Mutations at the interface of a nanobody with ribosome-binding factor A

The target was ribosome-binding factor A from Campylobacter jejuni, a bacterial protein involved in maturation of the small ribosomal subunit. The site considered here comprised parts of several helices, including one near the C terminus, and two loop segments, with a mixture of hydrophobic, polar and charged side chains.

Target sequence: MNPSEIKKLRTESILKELIPEALANLDDENLKNLCVVDVECKKGRYDAFVYLDKMFFNVHEQEKILSSLKKASRALQNYCMSEQGWYRCPNFHFKFDDRLEYQNHMDALFEKIKKDKNES

Starting nanobody sequence: QVQLVETGGGLVQPGGSLRLSCTASGYTFGDYLMNWVRQAPGKGLEWLSGINGSGSLAYYVDSVKGRFTISRDNAKNTLYLQMNSLQPDDTAVYFCARFDVRGSYGDVKAYWGQGTQVTVSS

Co-folded model of the target and the binder:
Amino acid sequence: MNPSEIKKLRTESILKELIPEALANLDDENLKNLCVVDVECKKGRYDAFVYLDKMFFNVHEQEKILSSLKKASRALQNYCMSEQGWYRCPNFHFKFDDRLEYQNHMDALFEKIKKDKNES
Amino acid sequence: QVQLVETGGGLVQPGGSLRLSCTASGYTFGDYLMNWVRQAPGKGLEWLSGINGSGSLAYYVDSVKGRFTISRDNAKNTLYLQMNSLQPDDTAVYFCARFDVRGSYGDVKAYWGQGTQVTVSS
């Protein structure tokens, strides 16, 4: 694996953690519960495709969310740059993704939820 | 502060029906995904069903498809679970829950009610 690919993978890993944090802090209630499934950088690290879980959103809701994310994109980039000390952040391209079957995704999510309930 | 209160549990015979209710307060109910979860005696938690904020999409675990129906009334801040064709295996404490997901596969903040007991027994 060459150095350029290592930097790309590191950026993808960082954004997988930072973008959900940025989404959770937005004032838009429709954006706070979005689940980031994956991040893929393209053209080196110029573009970042951010794949969202489409579970619980119909086509109309998906379209509305994508429009809202486009408006929020600069704020999300600024959050990531501030947290990482980056002078530049990839341009975000949000898409809804159906790569995970519903049951497998919910099983994985629920295992983490079980741990939180036991701490009550 | 988020509060969730379940009601409607009780004792029913096999084949019977119950409707559970969950009244939510302390947040804008219609903006959030809501869930039903149960815990049978001596067993772990089992996710049953989820519904989006508008109520337009609902999802179920295979074992309850066709028997259970999740719904919501956002004007009343109330989540429902209609349970039909109940069997002894459905005996459990039933919880409503809100799950706030942060990160990919990562941090989940869960808000739970106290639960309501459902017992299916001849």
């Amino acid at each position: 694996m060459n150095p350029s690919e290592i930097k790309k993978l590191r950026t993808e890993s960082i954004l997988k953690e930072l973008i959900p944090e940025a989404l959770a802090n937005l004032d838009d209630e429709n954006l706070k519960n979005l689940c980031v499934v994956d991040v893929e950088c393209k053209k080196g690290r110029y573009d970042a495709f951010v794949y969202l879980d489409k579970m619980f959103f119909n086509v109309h809701e998906q379209e509305k969310i994508l429009s809202s994310l486009k408006k929020a994109s600069r704020a999300l980039q600024n959050y990531c740059m501030s947290e990482q000390g980056w002078y530049r952040c990839p341009n975000f391209h949000f898409k809804f993704d159906d790569r995970l079957e519903y049951q497998n995704h919910m099983d994985a999510l629920f295992e983490k939820i079980k741990k939180d309930k036991n701490e009550s | 502060q988020v509060q969730l209160v379940e009601t409607g549990g009780g004792l029913v015979q096999p084949g019977g029906s119950l409707r559970l209710s969950c009244t939510a307060s302390g947040y804008t109910f219609g903006d959030y995904l809501m869930n039903w979860v149960r815990q049978a005696p001596g067993k772990g938690l089992e996710w049953l069903s989820g519904i989006n904020g508008s109520g337009s999409l609902a999802y179920y675990v295979d074992s309850v498809k066709g028997r259970f129906t999740i719904s919501r009334d956002n004007a009343k801040n109330t989540l429902y679970l209609q349970m039909n064709s109940l069997q002894p295996d459905d005996t459990a404490v039933y919880f409503c829950a809100r799950f706030d997901v942060r990160g990919s596969y990562g941090d989940v903040k869960a808000y739970w009610g106290q639960g309501t007991q459902v017992t299916v027994s001849s």

Residues were numbered sequentially along each chain, without an antibody numbering scheme. All structures and binding effects were computed, and experiments might show otherwise. Every mutation was made in the binder, and each design was derived from and compared with the best sequence up to that point, termed the reference.

The first design combined D to H at position 31, in CDR1, with Y to D at position 105, in CDR3. The starting nanobody had no reliable placement on the target, so neither original residue had assignable contacts. Given these mutations, the binder was predicted to bind just as poorly. Its placement remained uncertain, and the starting sequence stayed as the reference.

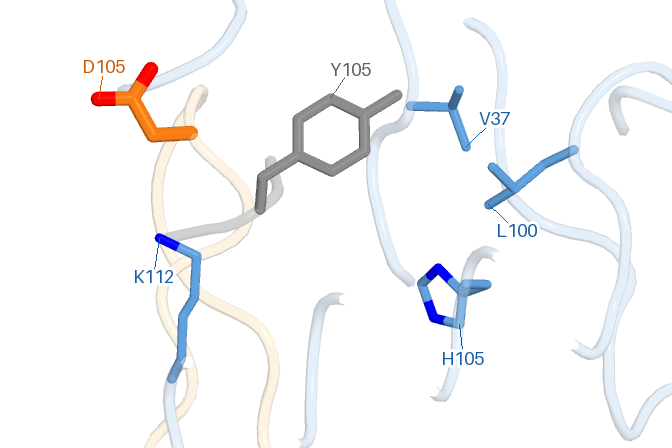
Y to D at position 105 is shown with target V37, L100, H105 and K112, with the old side chain in gray, the new one in orange and target residues in blue. Throughout, dashed lines are the polar contacts of just the one model drawn; only those that persist from model to model count as bonds in the text.

The next design paired L to R at position 57, in CDR2, with F to W at position 99, in CDR3, again replacing residues without known partners. In the predictions, this variant bound about as poorly as the reference. The added charge and larger ring produced no defined interface, and neither was kept.

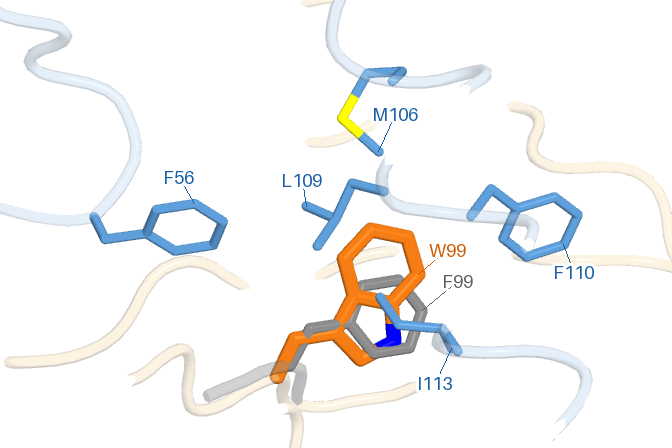
F to W at position 99 is shown with target F56, M106, L109, F110 and I113, with the old binder laid onto the new pose.

D to N at position 31 was then combined with G to R at position 53, in CDR2, where contacts were likewise undefined. When these mutations were introduced, predicted binding improved. The binder now took up a defined position, with N31 hydrogen bonding to target E29 and R53 to the backbone of target N30 and K32. Removing a negative charge near a glutamate and adding a long hydrogen-bond donor could each have helped, although their effects were not separated. This design became the reference.

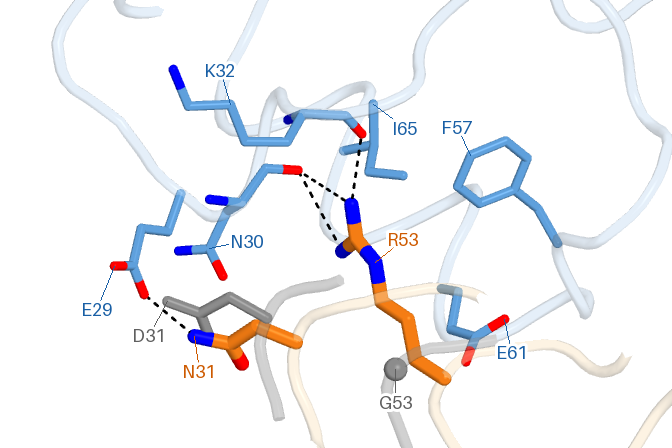
G to R at position 53 and D to N at position 31 are shown with target E29, N30, K32 and E61.

In CDR2, S to K at position 54 replaced a serine that hydrogen bonded to target N58 and, through its backbone, to target E61. Modelling suggested poorer binding. The complex lost its defined arrangement, perhaps because a long lysine could not reproduce the close polar contact of a small hydroxyl group.

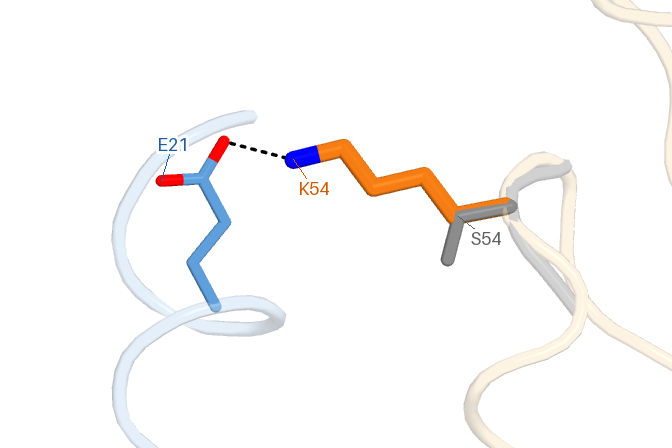
S to K at position 54 is shown with target E21, with the old binder laid onto the new pose.

Another design joined G to W at position 50, in CDR2, with Y to S at position 105. Binder G50 had grazed target F56, while Y105 had lain against target C35, H105 and L109 and hydrogen bonded to target D53. The mutations were predicted to leave the nanobody less able to bind. No dependable pose emerged, which could have reflected crowding by tryptophan, loss of the tyrosine contacts, or both.

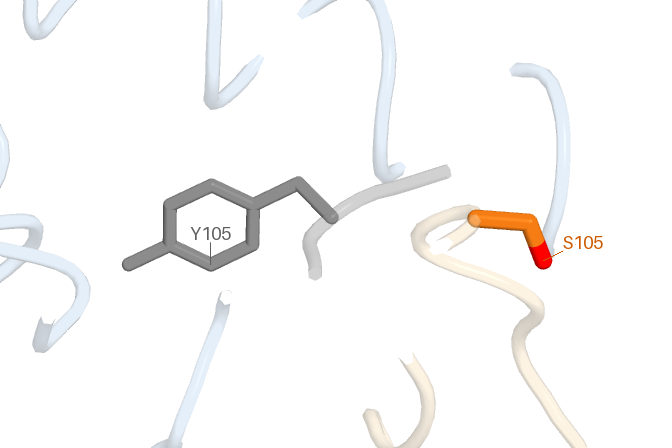
Y to S at position 105 is shown with the old binder laid onto the new pose and no target residue near enough to draw.

Within CDR3, F to L at position 99 accompanied D to S at position 100. The phenylalanine had rested on target F110 and I113, and the aspartate had only brushed target N33. This variant was expected to lose affinity. It could not be placed reliably. Leucine may have covered the hydrophobic helix face less well, although an effect of the serine could not be excluded.

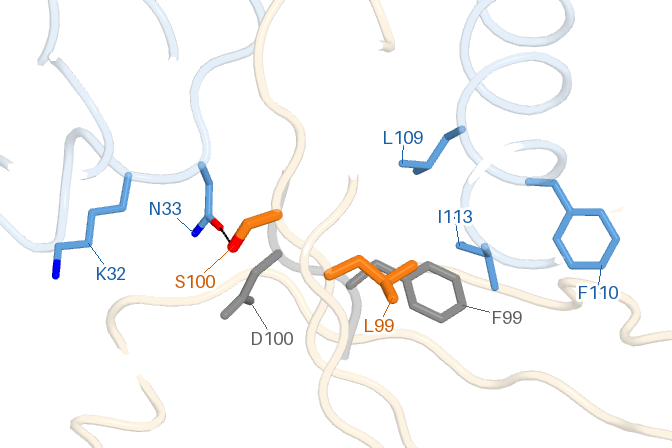
F to L at position 99 and D to S at position 100 are shown with target K32, N33, L109, F110 and I113.

F to W at position 99 was next paired with Y to R at position 105, altering two rings that met the target's C-terminal helix. With these mutations, the binder was predicted to bind worse. Its pose was again unresolved. Tryptophan may have been too large for the space, or arginine poorly suited to the partly hydrophobic surface beneath the tyrosine.

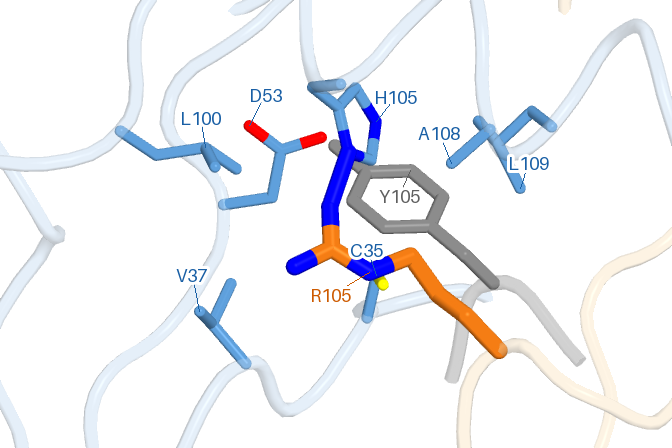
Y to R at position 105 is shown with target C35, D53, H105, A108 and L109.

The following design carried G to R at position 103 and Y to F at position 105. The glycine had formed backbone-to-backbone hydrogen bonds with target L34 and V36, and the tyrosine had combined ring packing with its bond to target D53. This variant bound worse in the predictions and had no trustworthy placement. Close backbone pairing may have depended on glycine's small size and flexibility, but the tyrosine hydroxyl was lost at the same time.

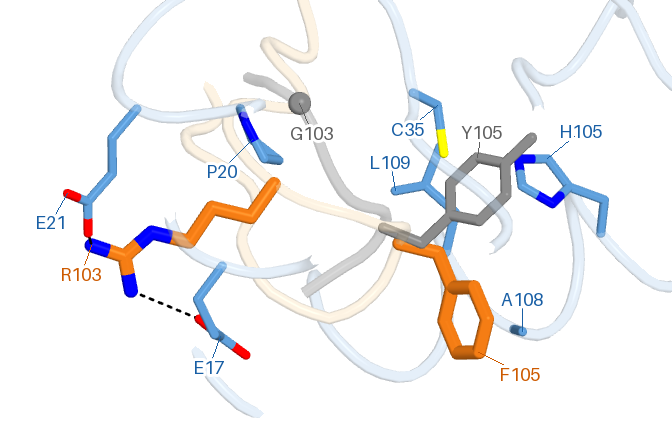
Y to F at position 105 and G to R at position 103 are shown with target P20, E21, C35, H105 and L109.

In CDR2, S to R at position 54 was combined with Y to L at position 59. The serine had bonded to target N58 and E61, and the tyrosine had covered target M55 and F56. When both mutations were introduced, computed binding declined. No clear interface remained. As with lysine, a long cationic residue at position 54 may have fitted badly, though removal of the aromatic ring was an equally plausible cause.

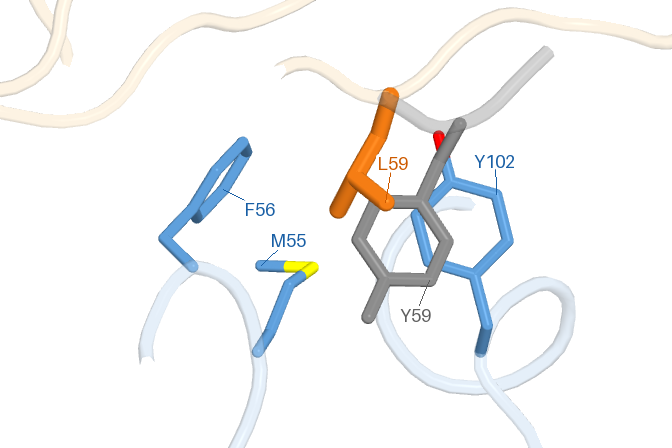
Y to L at position 59 is shown with target M55, F56 and Y102.

S to D at position 56, in CDR2, was tested with G to Y at position 106, in CDR3. The serine had hydrogen bonded to target N58, and the glycine had scarcely reached target K112. Modelling suggested far better binding. Binder D56 kept the hydrogen bond and also packed against target N58, despite the like charge of target E61 nearby, while Y106 only skimmed target A108 and K112. A backbone hydrogen bond to target N33 shifted from binder V101 to F99. A closer fit around target N58 may have contributed, but neither mutation could be credited alone. Both entered the reference.

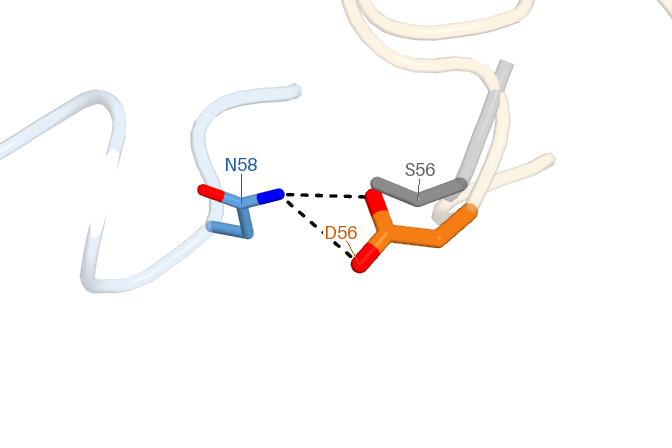
S to D at position 56 is shown with target N58.

The next design combined L to E at position 33, in CDR1, with Y to S at position 59. The leucine had contacted target N33 and F56, and the tyrosine target M55, F56 and Y102. The pair was predicted to leave the nanobody far less able to bind. The defined pose disappeared, plausibly because a charged residue and a small polar one could no longer shield the hydrophobic ring of target F56.

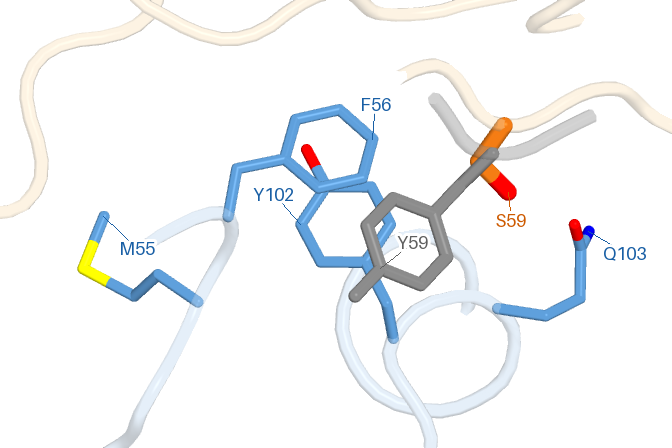
Y to S at position 59 is shown with target M55, F56, Y102 and Q103.

L to P at position 33 replaced the same leucine, beside target N33 and F56, on its own. The variant was expected to gain slightly in affinity. Proline retained the packing with target F56 but not with target N33. Binder V101 gained a backbone hydrogen bond to target N33 and contact with target C35, while binder R53 settled against target E61 and gave up its bond to target N30. Binder Y32 lost its packing with target K32, and binder N52 its bond to target E61. The compact, rigid proline may have adjusted the loops while preserving a nonpolar contact, and it was carried forward.

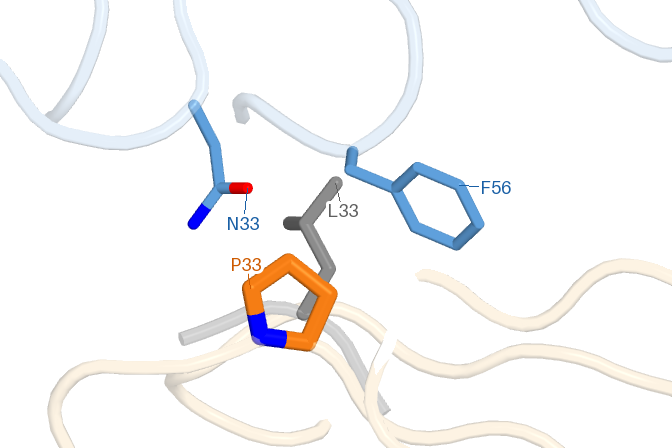
L to P at position 33 is shown with target N33 and F56.

D to Q at position 100 changed a residue in only marginal contact with target N33. Given this mutation, the binder was predicted to bind worse. Glutamine lightly touched target K32 and N33, and new hydrogen bonds linked binder K65, V101 and R102 to target Y102, N33 and A24, respectively. These apparent gains did not explain the decline, and the aspartate was retained.

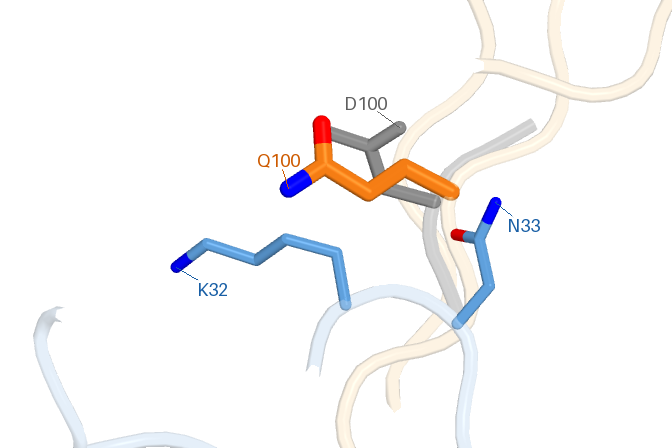
D to Q at position 100 is shown with target K32 and N33.

R to L at position 53 removed the arginine lying against target E61. This variant bound worse in the predictions. Leucine hardly reached the glutamate, and binder S54 lost its hydrogen bond to target N58 while D56 lost its packing there. Gains elsewhere, including binder W47 against target M55, did not compensate. A long, positively charged side chain probably suited this acidic neighbour better.

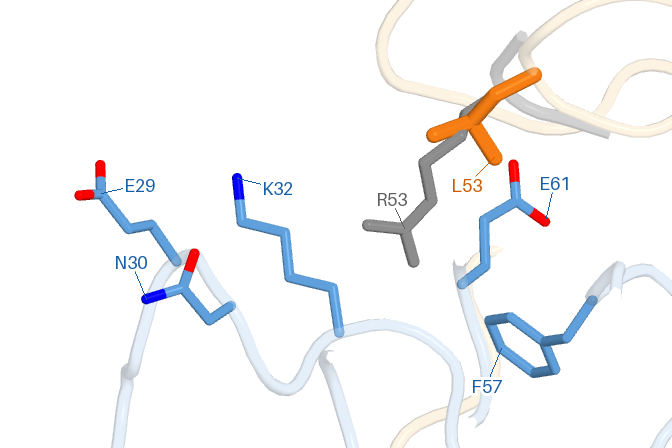
R to L at position 53 is shown with target E29, N30, K32, F57 and E61.

P to M at position 33 was then paired with F to I at position 99. The proline had met target F56, and the phenylalanine had spanned target L109, F110 and I113. When these mutations were introduced, predicted binding fell sharply. Methionine still contacted target F56, but isoleucine kept only target I113. CDR1 gained contacts with target E29, whereas binder Y59 lost its hydrogen bond to the backbone of target F56. Reduced coverage of the helix was a likely cause, although the methionine may also have shifted the loops.

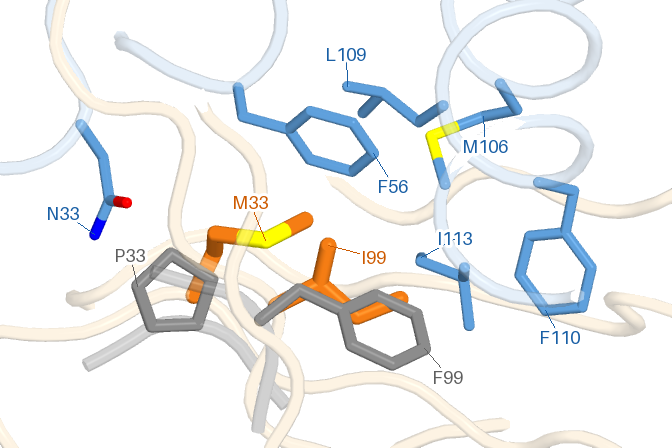
F to I at position 99 and P to M at position 33 are shown with target N33, F56, L109, F110 and I113.

Another design combined N to R at position 31 with R to N at position 53. The asparagine by now only grazed target E29, while the arginine rested on target E61. Modelling suggested essentially unchanged binding. Each new residue made only slight contact with the corresponding glutamate. Among other shifts, binder Y32 gained a hydrogen bond to target K32 and binder S54 lost its bond to target N58. Gains and losses may have balanced, and the reference was kept.

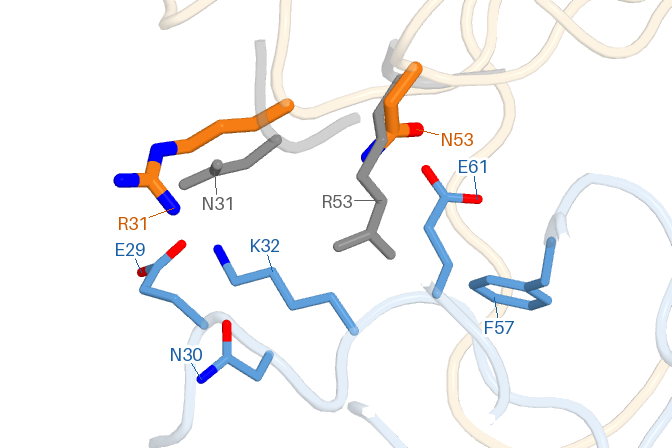
R to N at position 53 and N to R at position 31 are shown with target E29, N30, K32, F57 and E61.

In CDR3, R to G at position 102 removed a side chain loosely associated with target P20, A24 and L34. The mutation was predicted to leave the nanobody less able to bind. Glycine remained in faint contact with target P20 and L34, but binder V101 lost its packing against target N33 and C35. Added flexibility may have loosened this part of the loop, outweighing new CDR1 contacts with target E29 and K32.

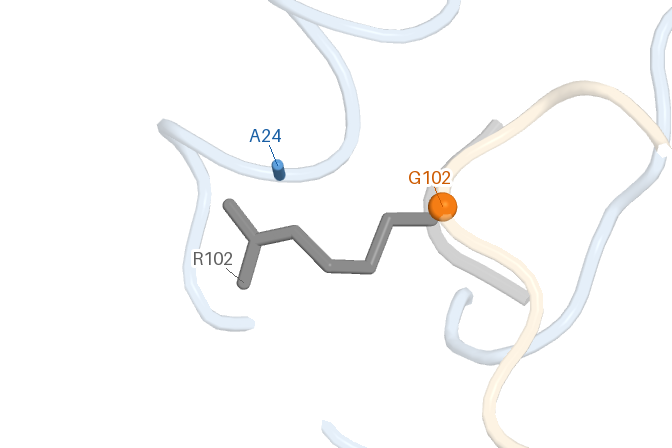
R to G at position 102 is shown with target A24.

R to N at position 53 was also examined alone, again replacing the arginine beside target E61. The variant was expected to lose affinity, though with some doubt. Asparagine made little contact with the glutamate, and binder Y105 lost its packing with target A108, while binder Y32 and L57 gained contacts. The result fitted a preference for length and positive charge here, and hinted that arginine at position 31 had offset the loss in the earlier pair.

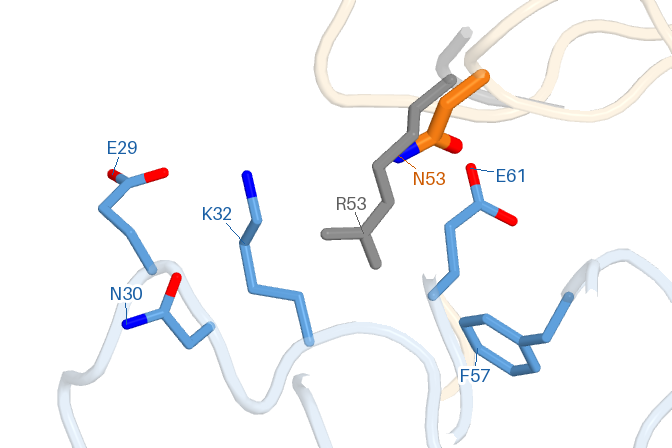
R to N at position 53 is shown with target E29, N30, K32, F57 and E61.

R to L at position 53 was combined with R to K at position 102. The first arginine had lain against target E61, and the second had skimmed target P20, A24 and L34. This variant bound worse in the predictions. Leucine only brushed target F56 and E61, lysine kept the same light contacts as its predecessor, and binder V101 and Y105 lost packing with target C35 and A108, respectively. Because the leucine had been unfavourable alone, the decline could not be assigned to the lysine.

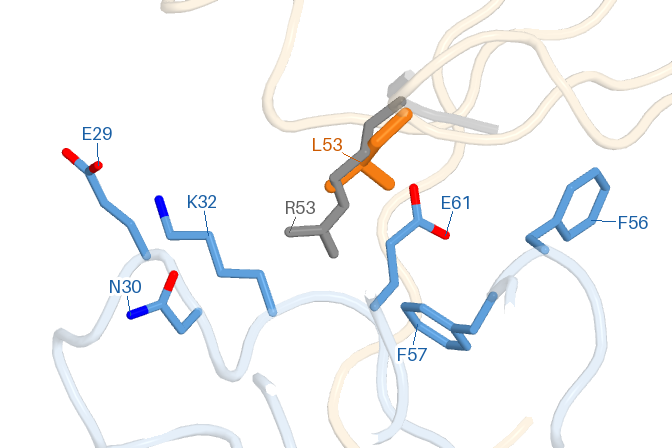
R to L at position 53 is shown with target E29, K32, F56, F57 and E61.

The best design overall therefore carried D to N at position 31, L to P at position 33, G to R at position 53, S to D at position 56 and G to Y at position 106. It was predicted to bind far better than the starting nanobody, and its interface was modelled with moderate confidence.

Final nanobody sequence: QVQLVETGGGLVQPGGSLRLSCTASGYTFGNYPMNWVRQAPGKGLEWLSGINRSGDLAYYVDSVKGRFTISRDNAKNTLYLQMNSLQPDDTAVYFCARFDVRGSYYDVKAYWGQGTQVTVSS

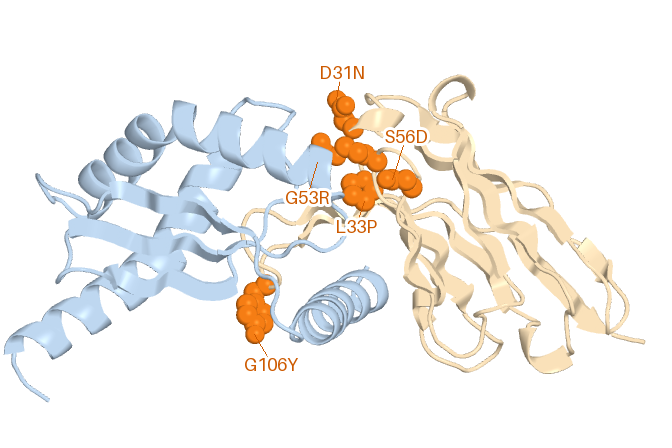
The whole final complex is shown with the target in pale blue, the binder in pale orange and side chains that differ from the start as orange spheres.

Taken together, the predictions favoured broad hydrophobic coverage of the target's C-terminal helix. Binder F99 lay across target L109, F110 and I113, supported along the helix by framework residues V37, L45, W47, F95 and W112. In CDR3, the preferred arrangement had V101 against target N33 and C35, glycine at position 103 pairing with the backbone of target L34 and V36, and tyrosine at position 105 against target C35, H105 and A108. Around target M55 and F56, the predictions favoured a compact nonpolar residue at position 33 and tyrosine at position 59. The adjoining polar patch was best served by short hydrogen-bonding residues, binder S54 and D56, at target N58, and by arginine at position 53 beside target E61.

The predictions argued against lengthening the side chain at position 54, shortening the arginine at position 53 on its own, and placing glutamine at position 100 or glycine at position 102, even though the original residues at those last two positions made little direct contact. Once a pose was established, every design that replaced binder Y59, F99 or Y105 also fared worse. Those mutations always came with another, but keeping the three aromatic residues was the choice the predictions best supported.